Researcher: The target is a DUF465 domain-containing protein from Bradyrhizobium: MSSKIEQTASEIADIRLLVQRLRRVEAWRRKRFERAIQELDREKTVLDRSKVIRIAQLYTAVSVRRKAIEAGVVKP

The starting antibody Fv is: VH: EVQLQQSGAELVKPGASVKLSCKASGYTFTSYRMHWVKQRPGRGLEWIGRIAPGDGYTKYNEKFKSKATLTVDKPSSTAYMQLSSLTSEDSAVYYCARVSLGYLFAIDYWGQGTTLTVSS VL: QAVVTQESALTTSPGETVTLTCRSSTGAVLEFYLANWVQEKPDHLFTGLIGGTSDRLPGVPARFSGSLIGNKAALTITGAQTEDEAIYFCALFYPSTWVFGGGTKLTVL

Computed backbone of the complex, before any changes:
Amino acid sequence: MSSKIEQTASEIADIRLLVQRLRRVEAWRRKRFERAIQELDREKTVLDRSKVIRIAQLYTAVSVRRKAIEAGVVKP
Amino acid sequence: EVQLQQSGAELVKPGASVKLSCKASGYTFTSYRMHWVKQRPGRGLEWIGRIAPGDGYTKYNEKFKSKATLTVDKPSSTAYMQLSSLTSEDSAVYYCARVSLGYLFAIDYWGQGTTLTVSS
Amino acid sequence: QAVVTQESALTTSPGETVTLTCRSSTGAVLEFYLANWVQEKPDHLFTGLIGGTSDRLPGVPARFSGSLIGNKAALTITGAQTEDEAIYFCALFYPSTWVFGGGTKLTVL
């Protein structure tokens, strides 16, 4: 049975790794969203509004989840 | 420090044209879009249009397409808005505002405004 | 053209939390409408606060936050201060145009 200190240290390390992964996904989805908005603004062929809406939702979902975990509101 | 310095107040007659300027400093001029906004008392803010200084690509609010022409001079980092066929409805304060692509088109810095008075 | 609607005036007190809203005539405000919040103080002093719905701009106090609540964009001031007395505009991106709301006069008493 792990000591109380070892369990706390392991939980902190797991949270840090999860946040690191979420930040990488968040960054990739952010760039995709930025590109989609720029193309929409320039009236490019990727002006399918439902696709842009989905891209925005995916970015927002990972950003909200990452922030909630960092604030300690939601367990991994 | 990012600054947008607009030209001074203008008093013009109906039917004339005016060219307002917005000199940008403290950032890479071609990396941001420049927006123009009209403010009349009690009427809030109206978006006129924007220009991408790198290639001169413009978009206009349909209400202003026949009124406003947006241009830039890249060497001087200056944006211009020409307003034509002036009427009393064009009397307003006009702002330039910078838009950042990196904050999903955030409107971050504003000029001090240019007051235009159209009077016979 | 779409109409963007804001409360005309709100009153709050120092230390209280106040939420300003921004409604689109076309339906629910979505993330890709890129809601912006801008503060106007006396003598036409305009300062950007929020872009892209929730991105706080550099130098903006942490008490300002942007979100979507229900079908509207929202600016929340958590712990309002007397210097927050100002007019607040939202702006929404409709790919062919931008539309500003009418502005909310916030009074802090």
């Amino acid at each position: 049975m792990s000591s109380k200190i070892e369990q706390t240290a392991s939980e902190i390390a797991d949270i840090r790794l999860l946040v690191q992964r979420l930040r990488r996904v968040e960054a990739w989805r952010r760039k995709r969203f930025e590109r989609a908005i720029q193309e929409l603004d320039r009236e490019k062929t990727v002006l399918d509004r439902s696709k842009v809406i989905r891209i925005a939702q995916l970015y927002t979902a990972v950003s909200v989840r990452r922030k909630a975990i960092e604030a300690g509101v939601v367990k991994p | 420090e990012v600054q947008l310095q607009q030209s001074g107040a203008e008093l013009v007659k109906p039917g004339a044209s005016v060219k307002l300027s917005c000199k940008a400093s403290g950032y890479t001029f071609t990396s941001y879009r420049m927006h123009w906004v009209k403010q009349r008392p009690g009427r809030g803010l109206e978006w006129i249009g924007r220009i991408a200084p790198g290639d001169g690509y413009t978009k206009y609010n349909e209400k202003f397409k026949s009124k406003a022409t947006l241009t830039v001079d890249k060497p001087s980092s200056t944006a211009y808005m020409q307003l034509s066929s002036l009427t009393s409805e064009d009397s307003a304060v006009y702002y330039c505002a910078r838009v950042s692509l990196g904050y999903l088109f955030a409107i971050d810095y504003w000029g001090q405004g240019t007051t235009l008075t159209v009077s016979s | 053209q779409a109409v963007v609607t804001q409360e005309s005036a709100l009153t709050t007190s120092p230390g209280e939390t106040v939420t300003l809203t921004c409604r689109s005539s076309t339906g629910a405000v979505l993330e890709f409408y890129l809601a912006n919040w801008v503060q106007e103080k006396p003598d036409h002093l305009f300062t950007g606060l929020i872009g892209g719905t929730s991105d706080r701009l550099p130098g903006v106090p942490a008490r300002f936050s942007g979100s979507l609540i229900g079908n509207k964009a929202a600016l929340t001031i958590t712990g309002a201060q007397t210097e927050d007395e100002a007019i607040y505009f939202c702006a929404l991106f409709y790919p062919s145009t931008w539309v500003f709301g009418g502005g909310t006069k916030l009074t802090v008493l």

How does it sit?

Modeller: Against a mostly helical surface. Numbering runs sequentially along each chain, with HC for heavy and LC for light. HC R33 and R50 form salt bridges with target D41, while HC D55 and K59 pair with target R42 and E43. CDR-H3 and the LC loops cover hydrophobic target residues F33, I37, L40 and I53. All structures and outcomes here are computed, with no experiment behind them.

Researcher: Does LC F32->P, in CDR-L1, damage binding?

Modeller: It does; predicted binding suffers. Phenylalanine lies against target F33, R49 and I53, whereas proline makes no lasting contact, and LC E31 loses target T60. LC V29 and Y33 pick up some packing, apparently too little to compensate.

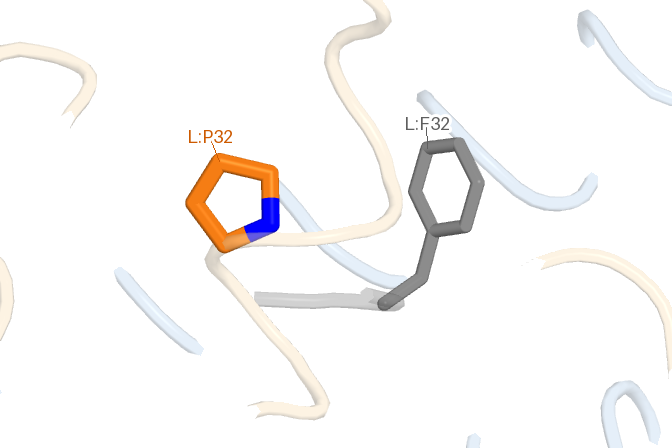
LC F32->P, with the old binder overlaid on the new pose, the old side chain gray and the new orange; target residues, blue in close-ups, are too distant to appear. These views use one predicted model apiece and draw its polar contacts as dashes; the text counts only contacts that most of the models share.

Researcher: How does HC Y57->H, in CDR-H2, affect the bound state?

Modeller: It is predicted to be stabilised, making this the best design so far. Either ring rests on target R42. Elsewhere, LC Y33 gains a hydrogen bond to target R49 and HC K59 loses its salt bridge to target E43, a trade that doesn't clearly explain the gain.

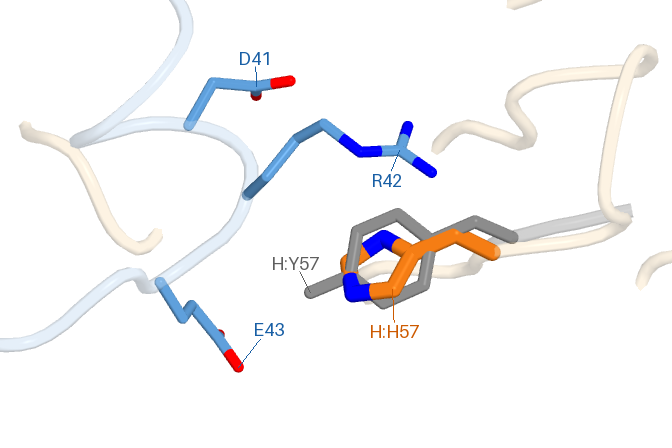
HC Y57->H with target D41, R42 and E43.

Researcher: Say we add HC A52->N in the same loop. Gain, loss or no real change?

Modeller: A predicted loss. Both side chains only graze target R42, so the contacts offer no explanation.

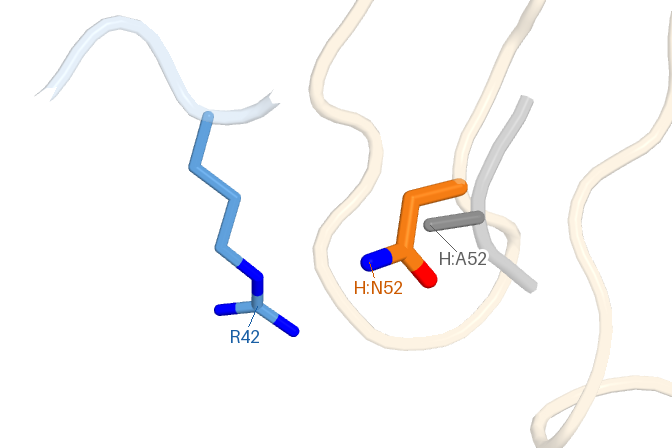
HC A52->N with target R42.

Researcher: Would LC E31->D, in CDR-L1, compromise the hold?

Modeller: Unlikely; the predicted hold tightens, and this becomes the best design so far. Glutamate simply leans on target T60, while aspartate hydrogen-bonds to it and packs against target A56. The shorter side chain seems to position its carboxylate better, although LC Y33 loses its bond to target R49.

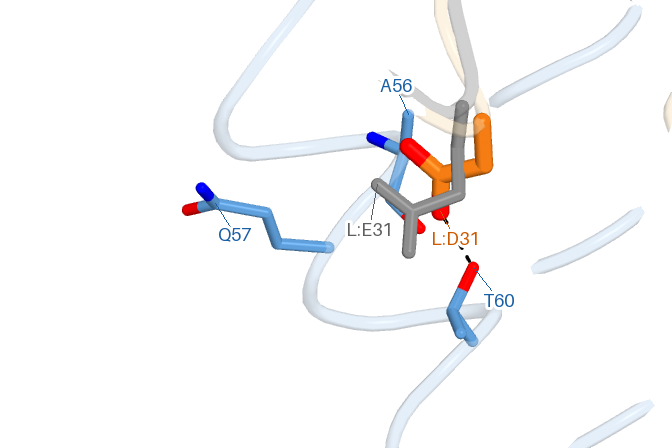
LC E31->D with target A56, Q57 and T60.

Researcher: Assess whether HC L101->A, in CDR-H3, harms binding.

Modeller: It doesn't; predicted binding is stable. Packing against target Q38 gives way to a backbone hydrogen bond with it, so bulk seems optional here. With no gain, we keep leucine.

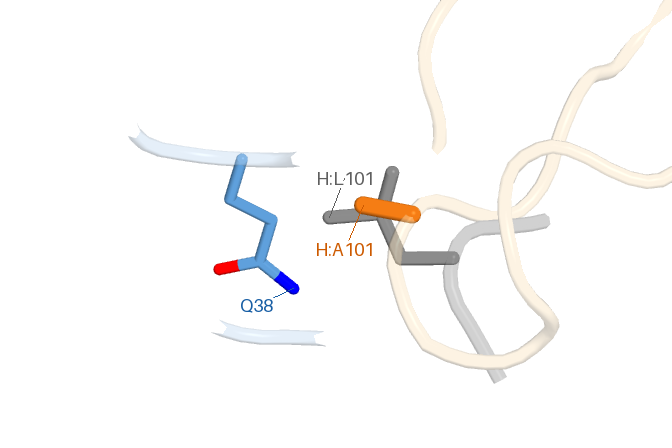
HC L101->A with target Q38.

Researcher: What does LC F32->L do to the bound state?

Modeller: It is essentially unaltered in the prediction. In the best design so far, phenylalanine reaches target I37, L40, R49, V52 and I53. Leucine retains only I53, yet is tolerated, perhaps because it still offers hydrophobic bulk without constraining the loop as proline does. Phenylalanine stays.

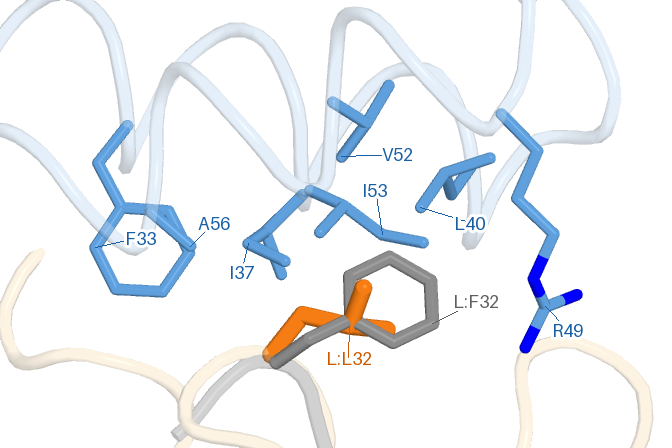
LC F32->L with target residues including L40, R49, V52 and I53.

Researcher: Suppose we make LC F93->Y, in CDR-L3. Gain, loss or neither?

Modeller: Neither, as modelled, so it isn't kept. The ring stays on target I37 and now touches and hydrogen-bonds to target D41. HC K59 loses its packing on D41, which may offset that.

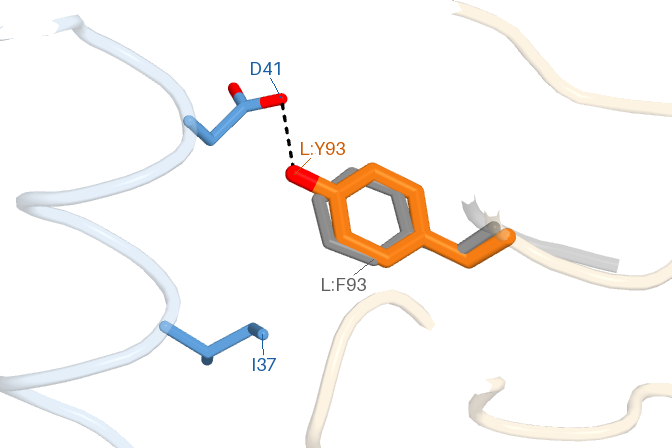
LC F93->Y with target I37 and D41.

Researcher: Would HC A52->Y loosen the hold?

Modeller: Unlikely; the predicted hold stays the same. Tyrosine packs on target R42, which alanine hardly reaches, but earns no place in the design. Since this large ring fits, size alone probably wasn't asparagine's problem.

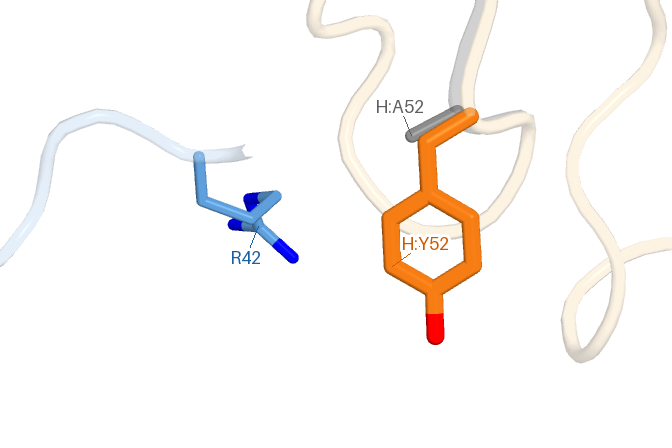
HC A52->Y with target R42.

Researcher: Does HC F105->Y, in CDR-H3, damage binding?

Modeller: It doesn't; predicted binding holds steady, and we keep phenylalanine. Tyrosine stays against target I37 and D41 and adds a hydrogen bond to D41, but loses target Q38. Already paired with arginines, D41 may benefit little from another donor.

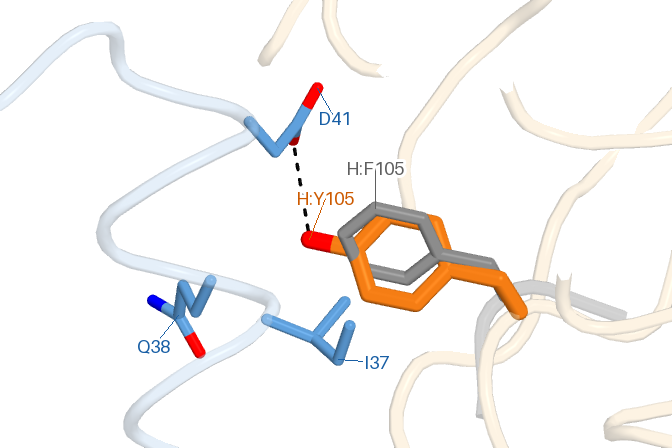
HC F105->Y with target I37, Q38 and D41.

Researcher: How would you characterise the impact of HC R50->F, in CDR-H2?

Modeller: The modelled bound state is greatly destabilised. Arginine forms a salt bridge with target D41 and a hydrogen bond to its backbone. Phenylalanine can supply neither and scarcely reaches it, and HC K59 loses its contacts with D41 too. Arginine appears to anchor this polar network.

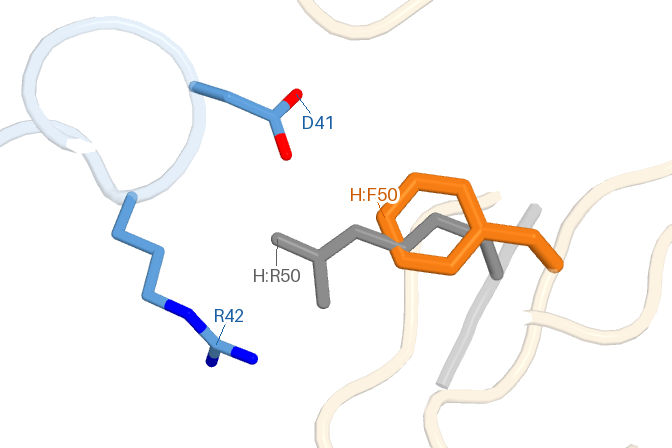
HC R50->F with target D41 and R42.

Researcher: Say we introduce LC F93->W. Which way does binding go?

Modeller: A predicted gain, giving a new best design so far. Phenylalanine covers only target I37, whereas tryptophan spans I37, L40 and D41. HC L104 also reaches target I37 as LC F32 leaves it. The broader ring plausibly fills this space better than either phenylalanine or tyrosine.

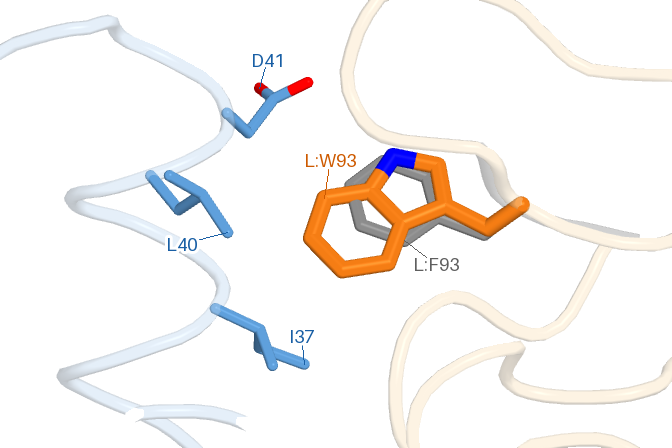
LC F93->W with target I37, L40 and D41.

Researcher: Would reverting with HC H57->Y compromise the hold?

Modeller: Unlikely; it is expected to stay the same, so histidine remains. Tyrosine keeps the packing on target R42 and adds a hydrogen bond to target E43. Histidine's earlier advantage may depend on the surrounding design.

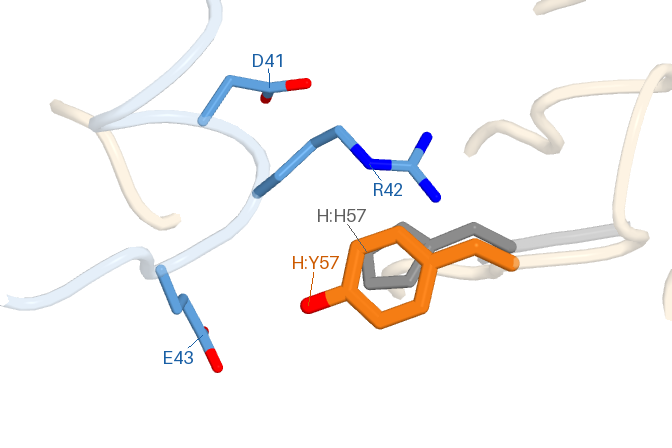
HC H57->Y with target D41, R42 and E43.

Researcher: Assess whether LC L30->A, in CDR-L1, hurts binding.

Modeller: It doesn't; predicted binding is about level. Alanine gives up leucine's contact with target I53, and LC D31 slips off target A56, suggesting both contacts are dispensable. The candidate brings no gain, so leucine stays.

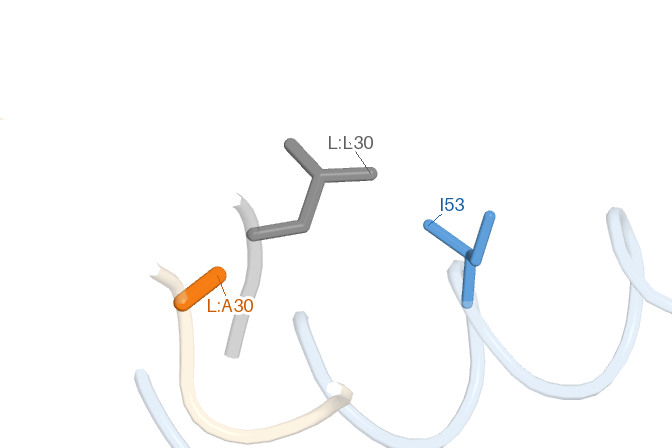
LC L30->A with target I53.

Researcher: And the impact of LC F32->R on the bound state?

Modeller: It is predicted to be severely destabilised. Of target L40, R49, V52 and I53, arginine contacts only I53, which LC L30 now loses. Leucine also kept only I53 and was tolerated, so the likelier cause is positive charge in a hydrophobic patch beside target R49.

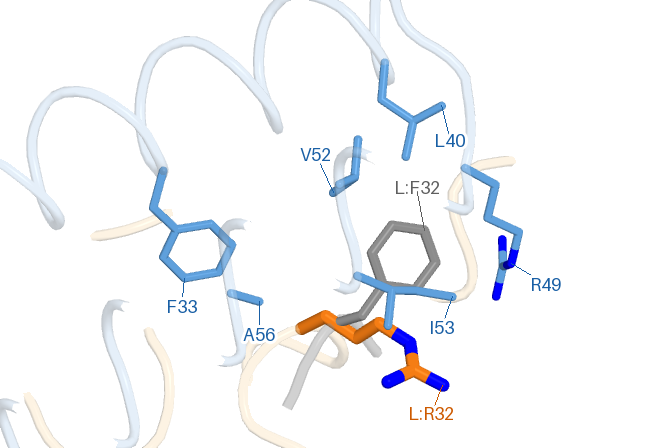
LC F32->R with target residues including L40, R49, V52 and I53.

Researcher: Say we put HC L104->V into CDR-H3. Gain, loss or no real change?

Modeller: Loss, according to the prediction. Leucine spreads over target R30, F33, E34 and I37, while valine just brushes R30. HC L101 also loses target Q38, and HC G102 its backbone bond to target R30. The shorter, branched side chain seems unable to keep the loop seated.

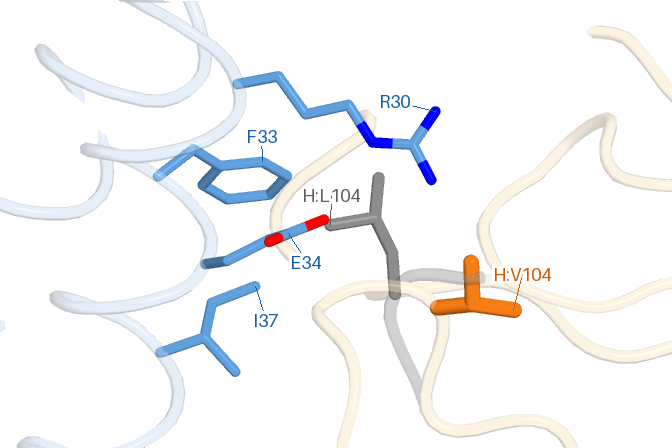
HC L104->V with target R30, F33, E34 and I37.

Researcher: Would LC P95->K, in CDR-L3, weaken the hold?

Modeller: Yes, the predicted hold weakens. Proline sits against target L40, but lysine finds no stable partner. HC L104 also loses target I37, and HC R50 comes near the like charge of target R42. A long cationic side chain may suit this spot poorly.

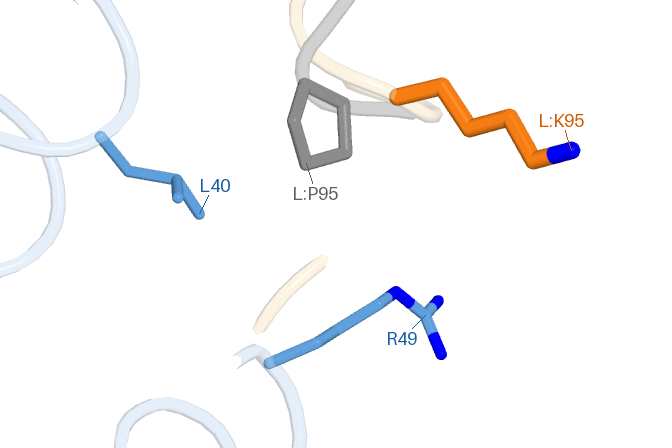
LC P95->K with target L40 and R49.

Researcher: Does LC P95->G damage binding?

Modeller: It doesn't; predicted binding is stable, though without a gain we keep proline. Glycine makes only marginal contact with target L40, so lysine's penalty probably comes from its charge or bulk more than from lost packing.

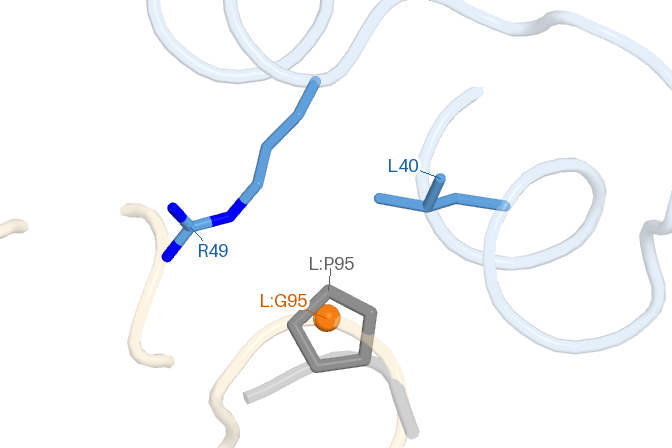
LC P95->G with target L40 and R49.

Researcher: How does LC F32->Y affect the bound state?

Modeller: It is unaltered in the model. Both rings lie against target L40, R49, V52 and I53, and the hydroxyl adds no hydrogen bond to the target. Phenylalanine stays.

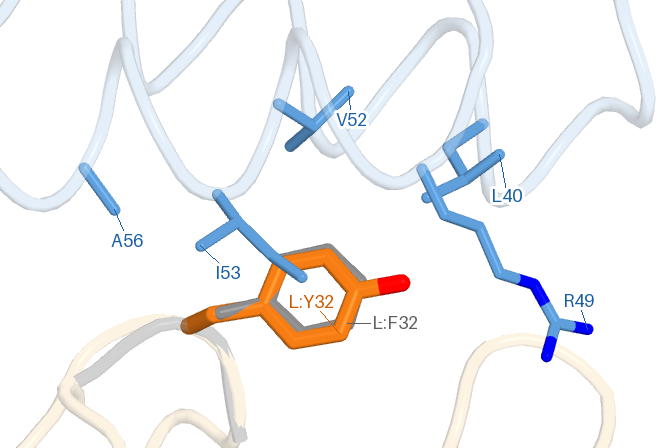
LC F32->Y with target residues including L40, R49, V52 and I53.

Researcher: Which design is best overall?

Modeller: The one carrying HC Y57->H / LC E31->D / LC F93->W. Its modelled interface is confident, and its predicted binding is far better than at the start: VH: EVQLQQSGAELVKPGASVKLSCKASGYTFTSYRMHWVKQRPGRGLEWIGRIAPGDGHTKYNEKFKSKATLTVDKPSSTAYMQLSSLTSEDSAVYYCARVSLGYLFAIDYWGQGTTLTVSS VL: QAVVTQESALTTSPGETVTLTCRSSTGAVLDFYLANWVQEKPDHLFTGLIGGTSDRLPGVPARFSGSLIGNKAALTITGAQTEDEAIYFCALWYPSTWVFGGGTKLTVL

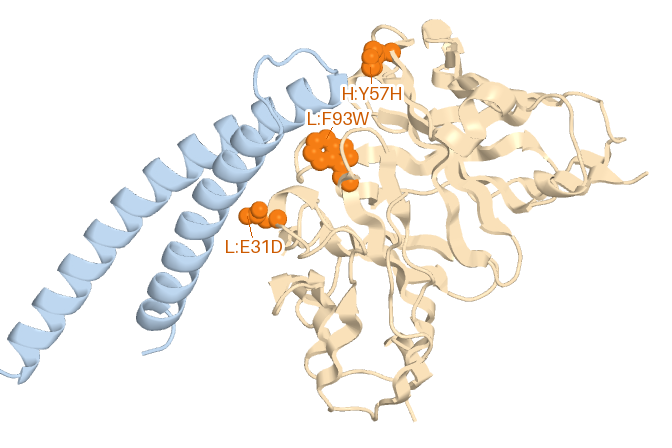
The final complex, with the target pale blue, the binder pale orange and side chains that differ from the start as orange spheres.

Researcher: So what does this target want from a binder?

Modeller: The predictions favour a charged anchor beside broad hydrophobic cover. Target D41 wants arginine at HC 50, accompanied by HC R33 and K59. The helical face around target F33, I37 and L40 favours leucine's reach at HC 104 and tryptophan at LC 93. The patch by target I53 takes an aromatic or leucine at LC 32, and target T60 favours aspartate at LC 31. Histidine at HC 57 suits target R42, though tyrosine matches it in the later design.

HC 101 and LC 30 tolerate alanine, and extra hydrogen bonds to target D41 bring no predicted benefit. The predictions argue against removing the HC R50 charge, shortening HC L104 to valine, or placing proline or arginine at LC 32, lysine at LC 95 or asparagine at HC 52.